# Design review: a nanobody against a universal stress protein from Bacilli

The starting design was a 125-residue nanobody, modelled across helices and strands of a universal stress protein from Bacilli. All structures and binding outcomes were computed rather than measured.

Target sequence: MSCQYEKILVAIDGSAESELAFEKAVNVAKRNDAALLLTHVIDTRALQSVATFDASVYEKLEREAHDVLNELEEKARAAGLEKVTQIVEFGNPKSLLAIDIPDREGADLIMLGATGLNAFERLLVGSSSEYILRNAKIDILVVRDKEKIL

Starting nanobody: QVQLQESGGGLVQAGGSLRLSCTTSGFTSRIYRMSWFRQAPGEEREFVGAIYVSIGIAYYADSVKGRFTISRDNAKNTFYLQMNSLKTEDTAVYYCAARLSSVTGHGYGEKGLYWGQGTQVTVSS

Computed backbone of the complex, before any changes:
Amino acid sequence: MSCQYEKILVAIDGSAESELAFEKAVNVAKRNDAALLLTHVIDTRALQSVATFDASVYEKLEREAHDVLNELEEKARAAGLEKVTQIVEFGNPKSLLAIDIPDREGADLIMLGATGLNAFERLLVGSSSEYILRNAKIDILVVRDKEKIL
Amino acid sequence: QVQLQESGGGLVQAGGSLRLSCTTSGFTSRIYRMSWFRQAPGEEREFVGAIYVSIGIAYYADSVKGRFTISRDNAKNTFYLQMNSLKTEDTAVYYCAARLSSVTGHGYGEKGLYWGQGTQVTVSS
Repeated sequence: MSCQYEKILVAIDGSAESELAFEKAVNVAKRNDAALLLTHVIDTRALQSVATFDASVYEKLEREAHDVLNELEEKARAAGLEKVTQIVEFGNPKSLLAIDIPDREGADLIMLGATGLNAFERLLVGSSSEYILRNAKIDILVVRDKEKIL
Repeated sequence: QVQLQESGGGLVQAGGSLRLSCTTSGFTSRIYRMSWFRQAPGEEREFVGAIYVSIGIAYYADSVKGRFTISRDNAKNTFYLQMNSLKTEDTAVYYCAARLSSVTGHGYGEKGLYWGQGTQVTVSS
């Protein structure tokens, strides 16, 4: 009973910030002897205008998501982390990442990247990161890109 | 223990309908996608269709599109394959296969699928 966190969800969206969040999440998971949930939500809200084509679009997006998570899992295992799990979901990233997936999987920490940090980008609210900060019921760690801070 | 059990197979005349059930039990992780496959004697296993559980979107092989429908009953942990306008070439053993939302390693493809035992569907002319 020595570790503070047992199951860490890291949100992966392909951005540089989410890659930094991944790198830190591996280290936090190792220090806590915690499981790491590599989580990607395929945003179906953006697909509604094109979702009239064919459900095969969803299969292609699923395959691409798993390819990215496979690469990250390999990196995490190469760094010495043994308890690594991939999660892919379709839906609204905001509610899924803030509440549904953490509750269902029993996560006790959410790790995510910040968007670009200038004040203008924060005023353009709509990112999943801000929604998660406002609505999650468990601890959150936001990872920032140090290279964008002067 | 994780189990998938198909049922509802049987003998039906061409042009008829049949509904298969896939009952799930023992899953500790959420089922992300449920697929149906079939295999006729001497042939390779053929994809029939799948449903993405969280968004309720299904897709089908061209050979069954418009005739088969996949659905789910959350209260009973059961998935259905409704087969209409059946043809003799639909004769096969039908399997359901589940993919969990939480996987390790290569989570796409055959690795990570949980298979049922199959149910026979025979379509007579």

Numbering is sequential along each chain, not by an antibody scheme. Binder Tyr32, Arg33 and Tyr52 converged on the target's helical Glu62, while binder Tyr52 and Ile55 lay against target Tyr58 and Phe90. Binder Arg30 formed a salt bridge with target Glu89. In CDR3, the Val103 backbone hydrogen-bonded to the target strand at Gln86, and the Gly105 backbone to target Glu73.

Each trial was built on, and compared with, the best design so far, called the parent sequence.

## 1. Y108F

For binding to the target, Y108F was predicted to be neutral. Tyr108 in CDR3 rested against target Glu62 and His66, and phenylalanine kept both contacts while adding Arg63. The hydroxyl therefore seemed dispensable here. The mutation was not kept.

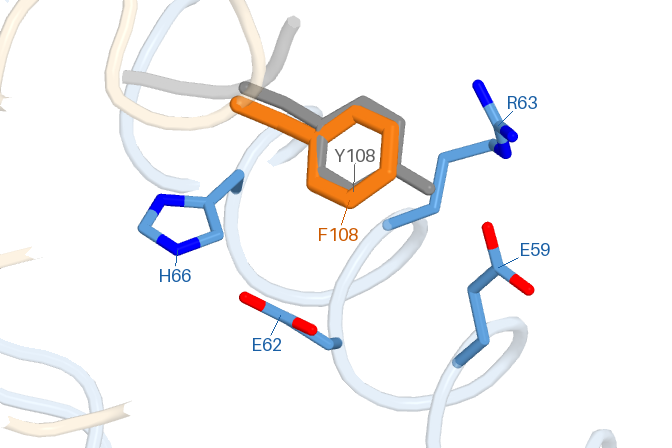
Y108F beside target Glu62, Arg63 and His66, with the old side chain gray, the new one orange and target residues blue. Here and below, any dashes link polar atoms that lie close in one sampled model; some don't hold up in repeat predictions, and the text doesn't count them.

## 2. R30S+Y32S+S54P

The R30S+Y32S+S54P variant performed worse than the parent sequence in the model and was dropped. In CDR1, Arg30 had paired with target Glu89, and Tyr32 had contacted target Glu62 and Phe90. Ser54 in CDR2 had hydrogen-bonded to the target's Phe90 backbone. The variant could not be placed reliably, but two short serines and a proline lacking the hydroxyl plausibly gave up these interactions.

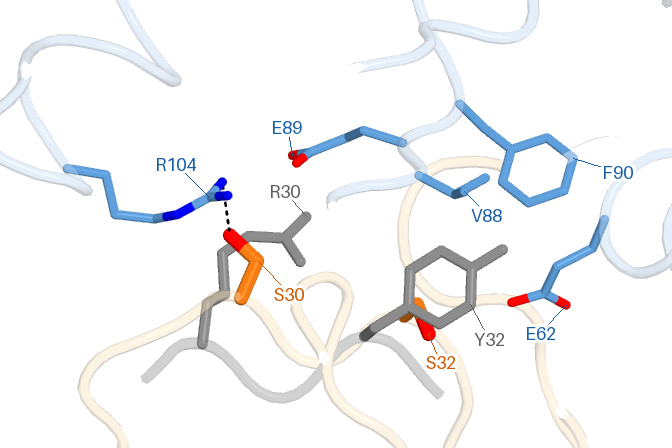
R30S and Y32S with target Glu62, Glu89, Phe90 and Arg104.

## 3. V103I

V103I left the computed stability of the complex about unchanged and was not adopted. Binder Val103 held target Gln86 backbone to backbone, a bond that need not depend on an extra side-chain carbon. The variant's pose was uncertain, however, so the bond's survival could not be confirmed.

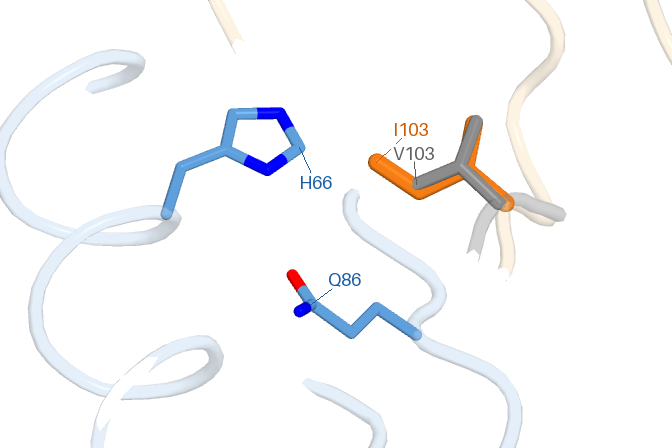
V103I with target His66 and Gln86.

## 4. H106Q

With H106Q, predicted binding stayed put. His106 in CDR3 only grazed target Asn70 and Glu74, and glutamine made similarly faint contact with target His66, Asn70 and Gln86. Exchanging polar side chains at this margin apparently mattered little, and histidine remained.

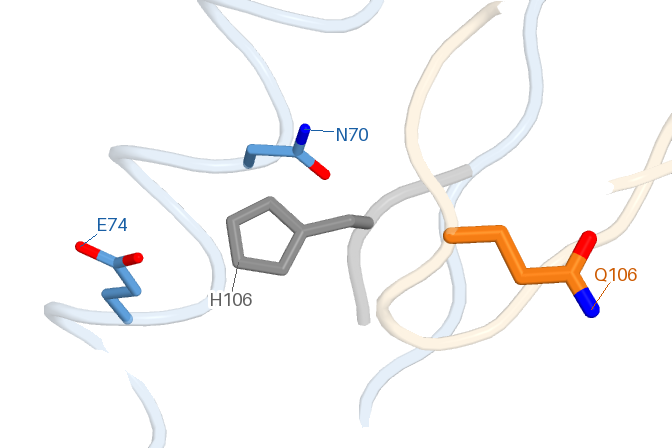
H106Q with target Asn70 and Glu74.

## 5. Y52N+Y59L+G107F

Y52N+Y59L+G107F made the modelled binder less sticky toward the target and was discarded. In CDR2, Tyr52 had nestled against target Tyr58 and Phe90 while hydrogen-bonding to Glu62, and Tyr59 had covered target Ala55 and Glu59. Gly107 in CDR3 had just brushed target Asn70. No dependable pose emerged. Lost aromatic packing was a likely cost, though the three effects could not be separated.

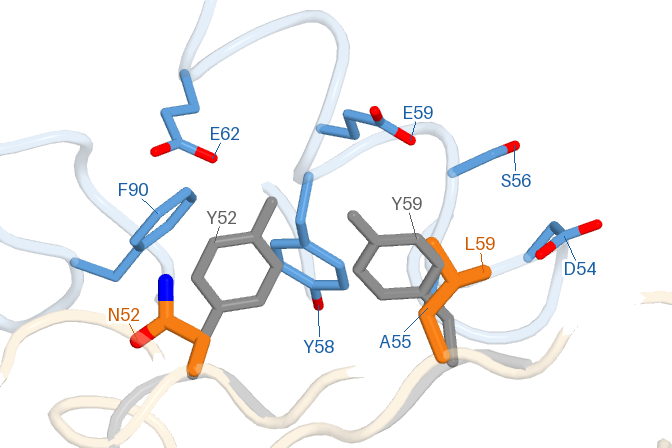
Y52N and Y59L laid onto the parent sequence's pose, with target Ala55, Tyr58, Glu59, Glu62 and Phe90.

## 6. Y59W

Y59W was beneficial for predicted binding and entered the parent sequence. Like the tyrosine before it, binder Trp59 lay against target Ala55 and Glu59, but it also reached Ser56. The broader indole probably covered more of this helix, where small side chains leave room for a large ring.

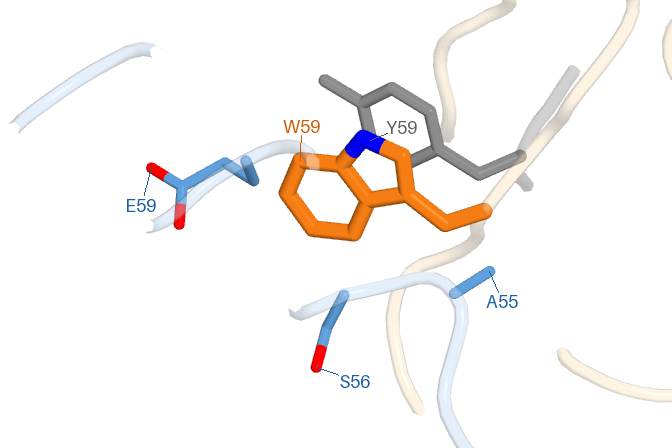
Y59W with target Ala55, Ser56 and Glu59.

## 7. S101K

S101K stabilized the modelled complex and was carried forward. Ser101 in CDR3 had hydrogen-bonded to target Glu89, whereas lysine lay against target Arg104 despite their shared positive charge. Binder Arg30 also gained a hydrogen bond to the target's Arg104 backbone and a salt bridge with Glu105. The new packing and these indirect gains may have outweighed the repulsion.

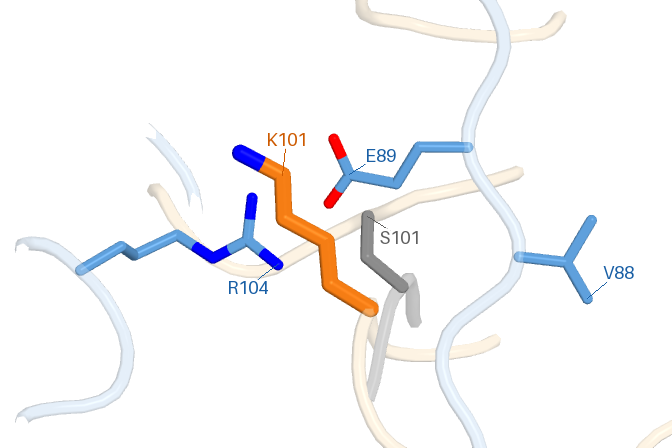
S101K with target Val88, Glu89 and Arg104.

## 8. W59N+K101W+G105R+Y108K

The W59N+K101W+G105R+Y108K variant was predicted to perform far worse than the parent sequence and was rejected. It removed the binder's Trp59 and Lys101, along with the Tyr108 ring that had rested on target Arg63 and His66. Binder Gly105 had made backbone hydrogen bonds to target Glu73 and Gln86, a close approach that arginine might obstruct. With no reliable pose, the loss could not be traced to any one mutation.

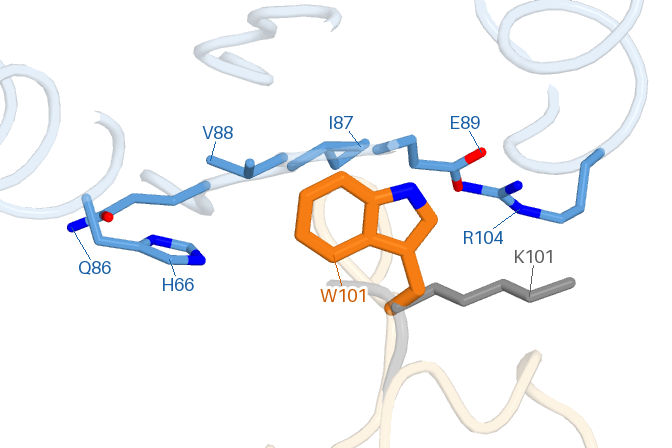
K101W laid onto the parent sequence's pose, with target Ile87, Val88, Glu89 and Arg104.

## 9. A58L+G105L+Y108F

With A58L+G105L+Y108F, predicted binding went down sharply, so the parent sequence stood. Ala58 in CDR2 had scarcely met target Ala55, binder Gly105 had bonded to target Glu73 and Gln86, and binder Tyr108 by now hydrogen-bonded to target Glu59. The variant's placement was unresolved. Since Y108F alone had been neutral in an earlier background, suspicion fell on the leucines, particularly the one replacing glycine.

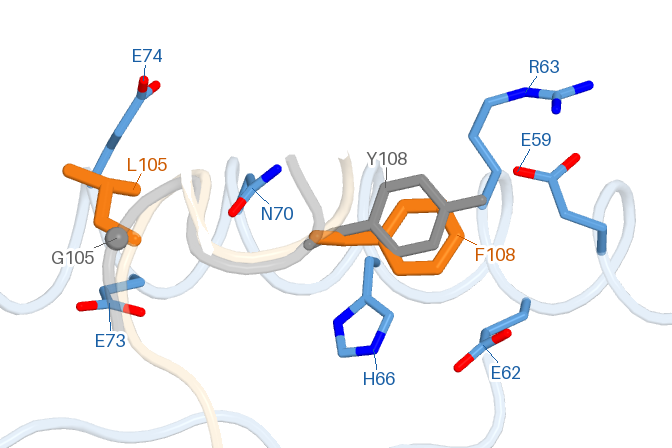
G105L and Y108F with target Glu59, Arg63, His66, Asn70 and Glu73.

## 10. Y52T

Y52T left the binder far less sticky in the prediction and was dropped. Binder Tyr52 had packed among target Tyr58, Glu59, Glu62 and Phe90 and hydrogen-bonded to Glu62. Threonine retains a hydroxyl but probably lacked the reach and flat surface to do either job. Although no trustworthy pose was obtained, this single mutation isolated the importance of the position.

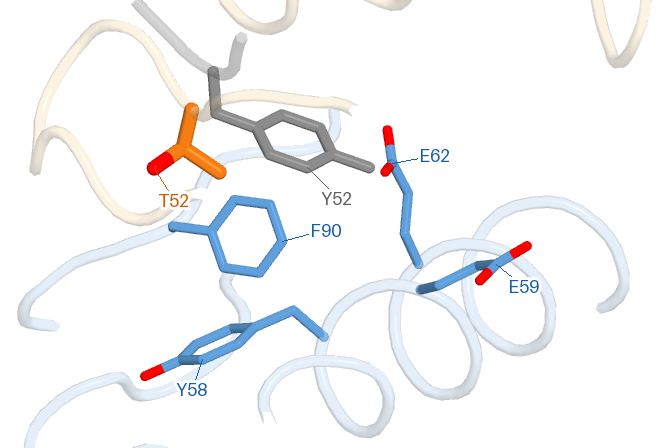
Y52T with target Tyr58, Glu59, Glu62 and Phe90.

## 11. W59Y+S102T+V103I

W59Y+S102T+V103I was neutral for computed binding and was not retained. Binder Tyr59 touched the same residues as tryptophan. In CDR3, Thr102 traded serine's hydrogen bond to target Thr85 for one to Glu105 and packed against Thr85 and Ile87. Binder Ile103 added contact with target His66, while binder Gly105 lost its bond to target Gln86. Gains and losses may have cancelled.

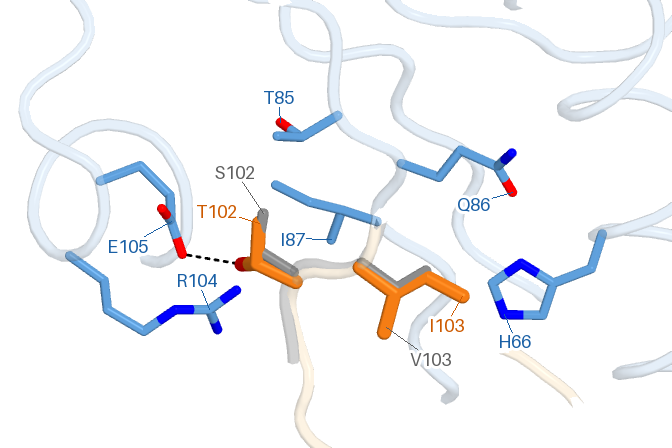
S102T and V103I with target His66, Thr85, Gln86, Ile87 and Glu105.

## 12. G56D+I57V+S102E

The G56D+I57V+S102E variant outperformed the parent sequence in the model and replaced it. In CDR2, position 56 made no lasting target contact before or after, and Val57 preserved isoleucine's contact with target Tyr58. Binder Glu102 kept the hydrogen bond to target Thr85 and added packing against Thr85 and Ile87. Its longer side chain may have helped despite the like charge of target Glu105 nearby, but its contribution was not isolated.

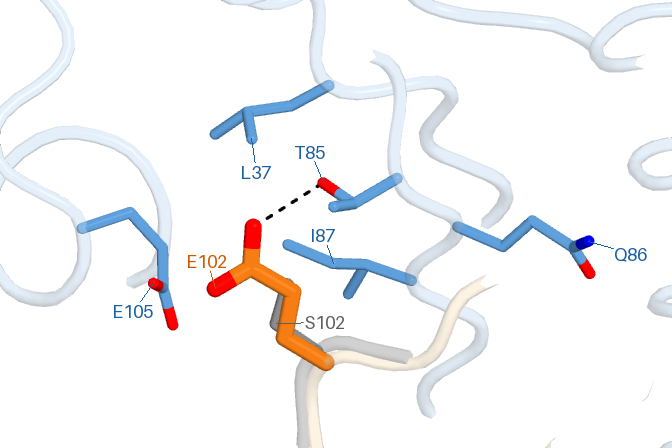
S102E with target Thr85, Ile87 and Glu105.

## 13. W59Y

W59Y was predicted to destabilize the complex, so binder Trp59 stayed. Both rings met target Ala55, Ser56 and Glu59, so the contacts alone did not explain the difference. The result agreed with trial 6, suggesting that the larger ring covered this patch more fully.

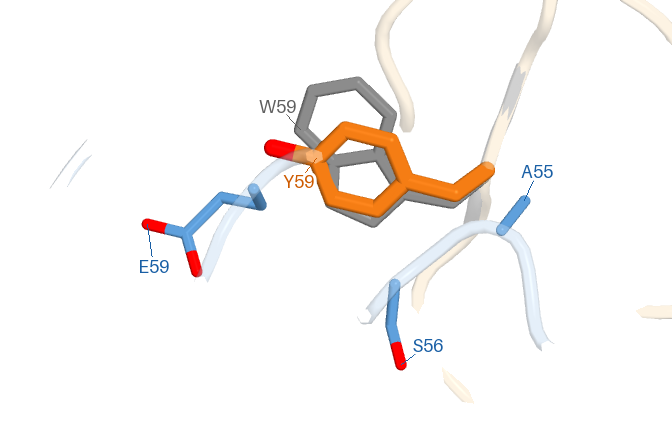
W59Y with target Ala55, Ser56 and Glu59.

## 14. W59Y+E102T+V103I

With W59Y+E102T+V103I, computed binding went down, and the variant was set aside. Binder Thr102 kept its strand packing but hydrogen-bonded to target Glu105 instead of Thr85, and binder Ile103 reached target His66. Among other shifts, the binder's Gly105 backbone switched from target Glu73 to Arg77. W59Y, unfavorable by itself, could have accounted for the decline, and removing the like-charge pairing did not rescue it.

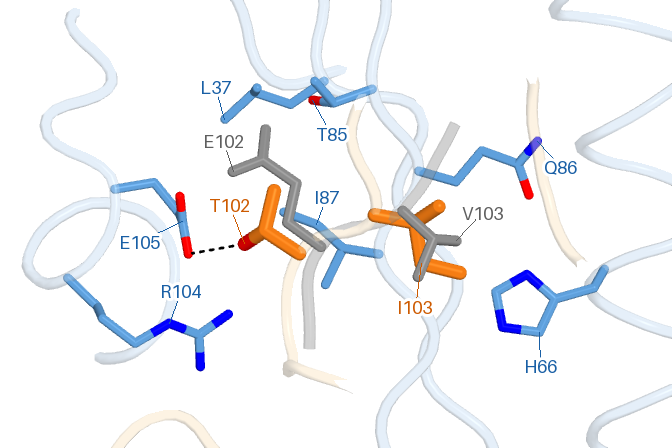
E102T and V103I with target His66, Thr85, Ile87 and Glu105.

## 15. R33K+M34I+V103I+H106E

R33K+M34I+V103I+H106E rendered the modelled binder stickier toward the target and was kept. In CDR1, Lys33 preserved the salt bridge to target Glu62, and position 34 remained without steady contact. In CDR3, Ile103 added packing against target His66 while holding Gln86, and Glu106 gave up histidine's hydrogen bond to target Asn70. Binder Tyr32 gained a hydrogen bond to target Glu62 but lost contact with Val88, and binder Tyr52 gained one to the target's Glu59 backbone. These adjustments may have helped together, though no single mutation could be credited.

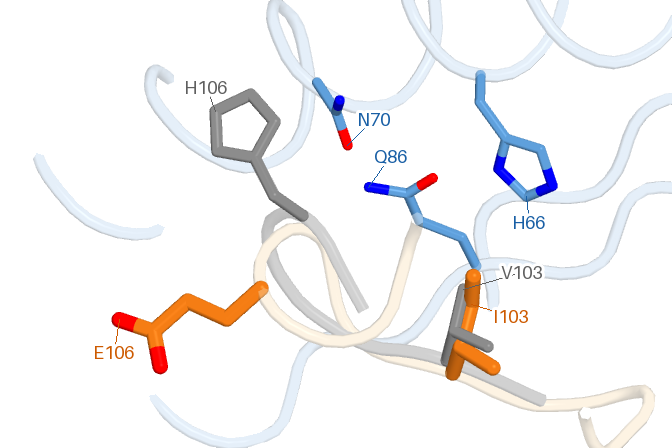
V103I and H106E with target His66, Asn70 and Gln86.

## The resulting design

The best design came from trial 15 and carried R33K+M34I+G56D+I57V+Y59W+S101K+S102E+V103I+H106E. It was predicted to bind far better than the start. Its confidently modelled interface also included salt bridges from binder Arg99 to target Glu62 and from binder Lys101 to target Glu89.

Final nanobody: QVQLQESGGGLVQAGGSLRLSCTTSGFTSRIYKISWFRQAPGEEREFVGAIYVSIDVAWYADSVKGRFTISRDNAKNTFYLQMNSLKTEDTAVYYCAARLKEITGEGYGEKGLYWGQGTQVTVSS

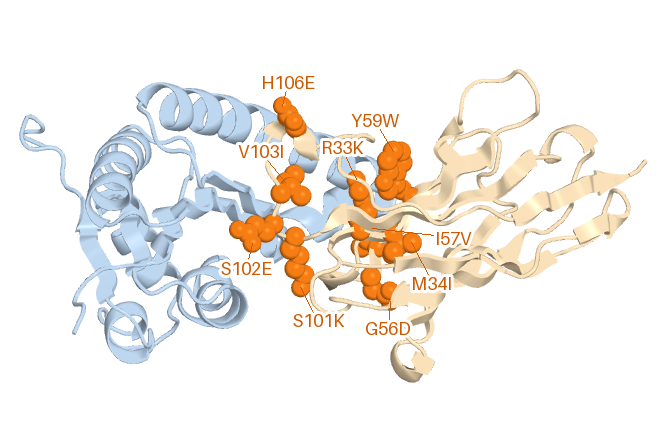
The final complex, with the target pale blue, the binder pale orange and side chains that differ from the start as orange spheres.

## What this target wants from a binder

The predictions favored aromatic side chains in CDR2: tyrosine at binder position 52, against target Tyr58, Glu62 and Phe90, and tryptophan over tyrosine at binder position 59. Binder Tyr32 and aliphatic residues at 55 and 57 completed that patch, while positive charges at 33 and 99 matched target Glu62.

In CDR3, the predictions favored lysine over serine at 101, with backbone hydrogen bonds from 103 and Gly105 holding the loop against the target. Binder Glu102 and Ile103 added packing, but improved the design only as parts of combinations. Positions 106 and 108 tolerated conservative changes.

The clearest change to avoid was replacing binder Tyr52 with a small polar residue. Bulky residues at 105 and serines at 30 and 32 also appeared only in weaker predicted binders, although always alongside other mutations.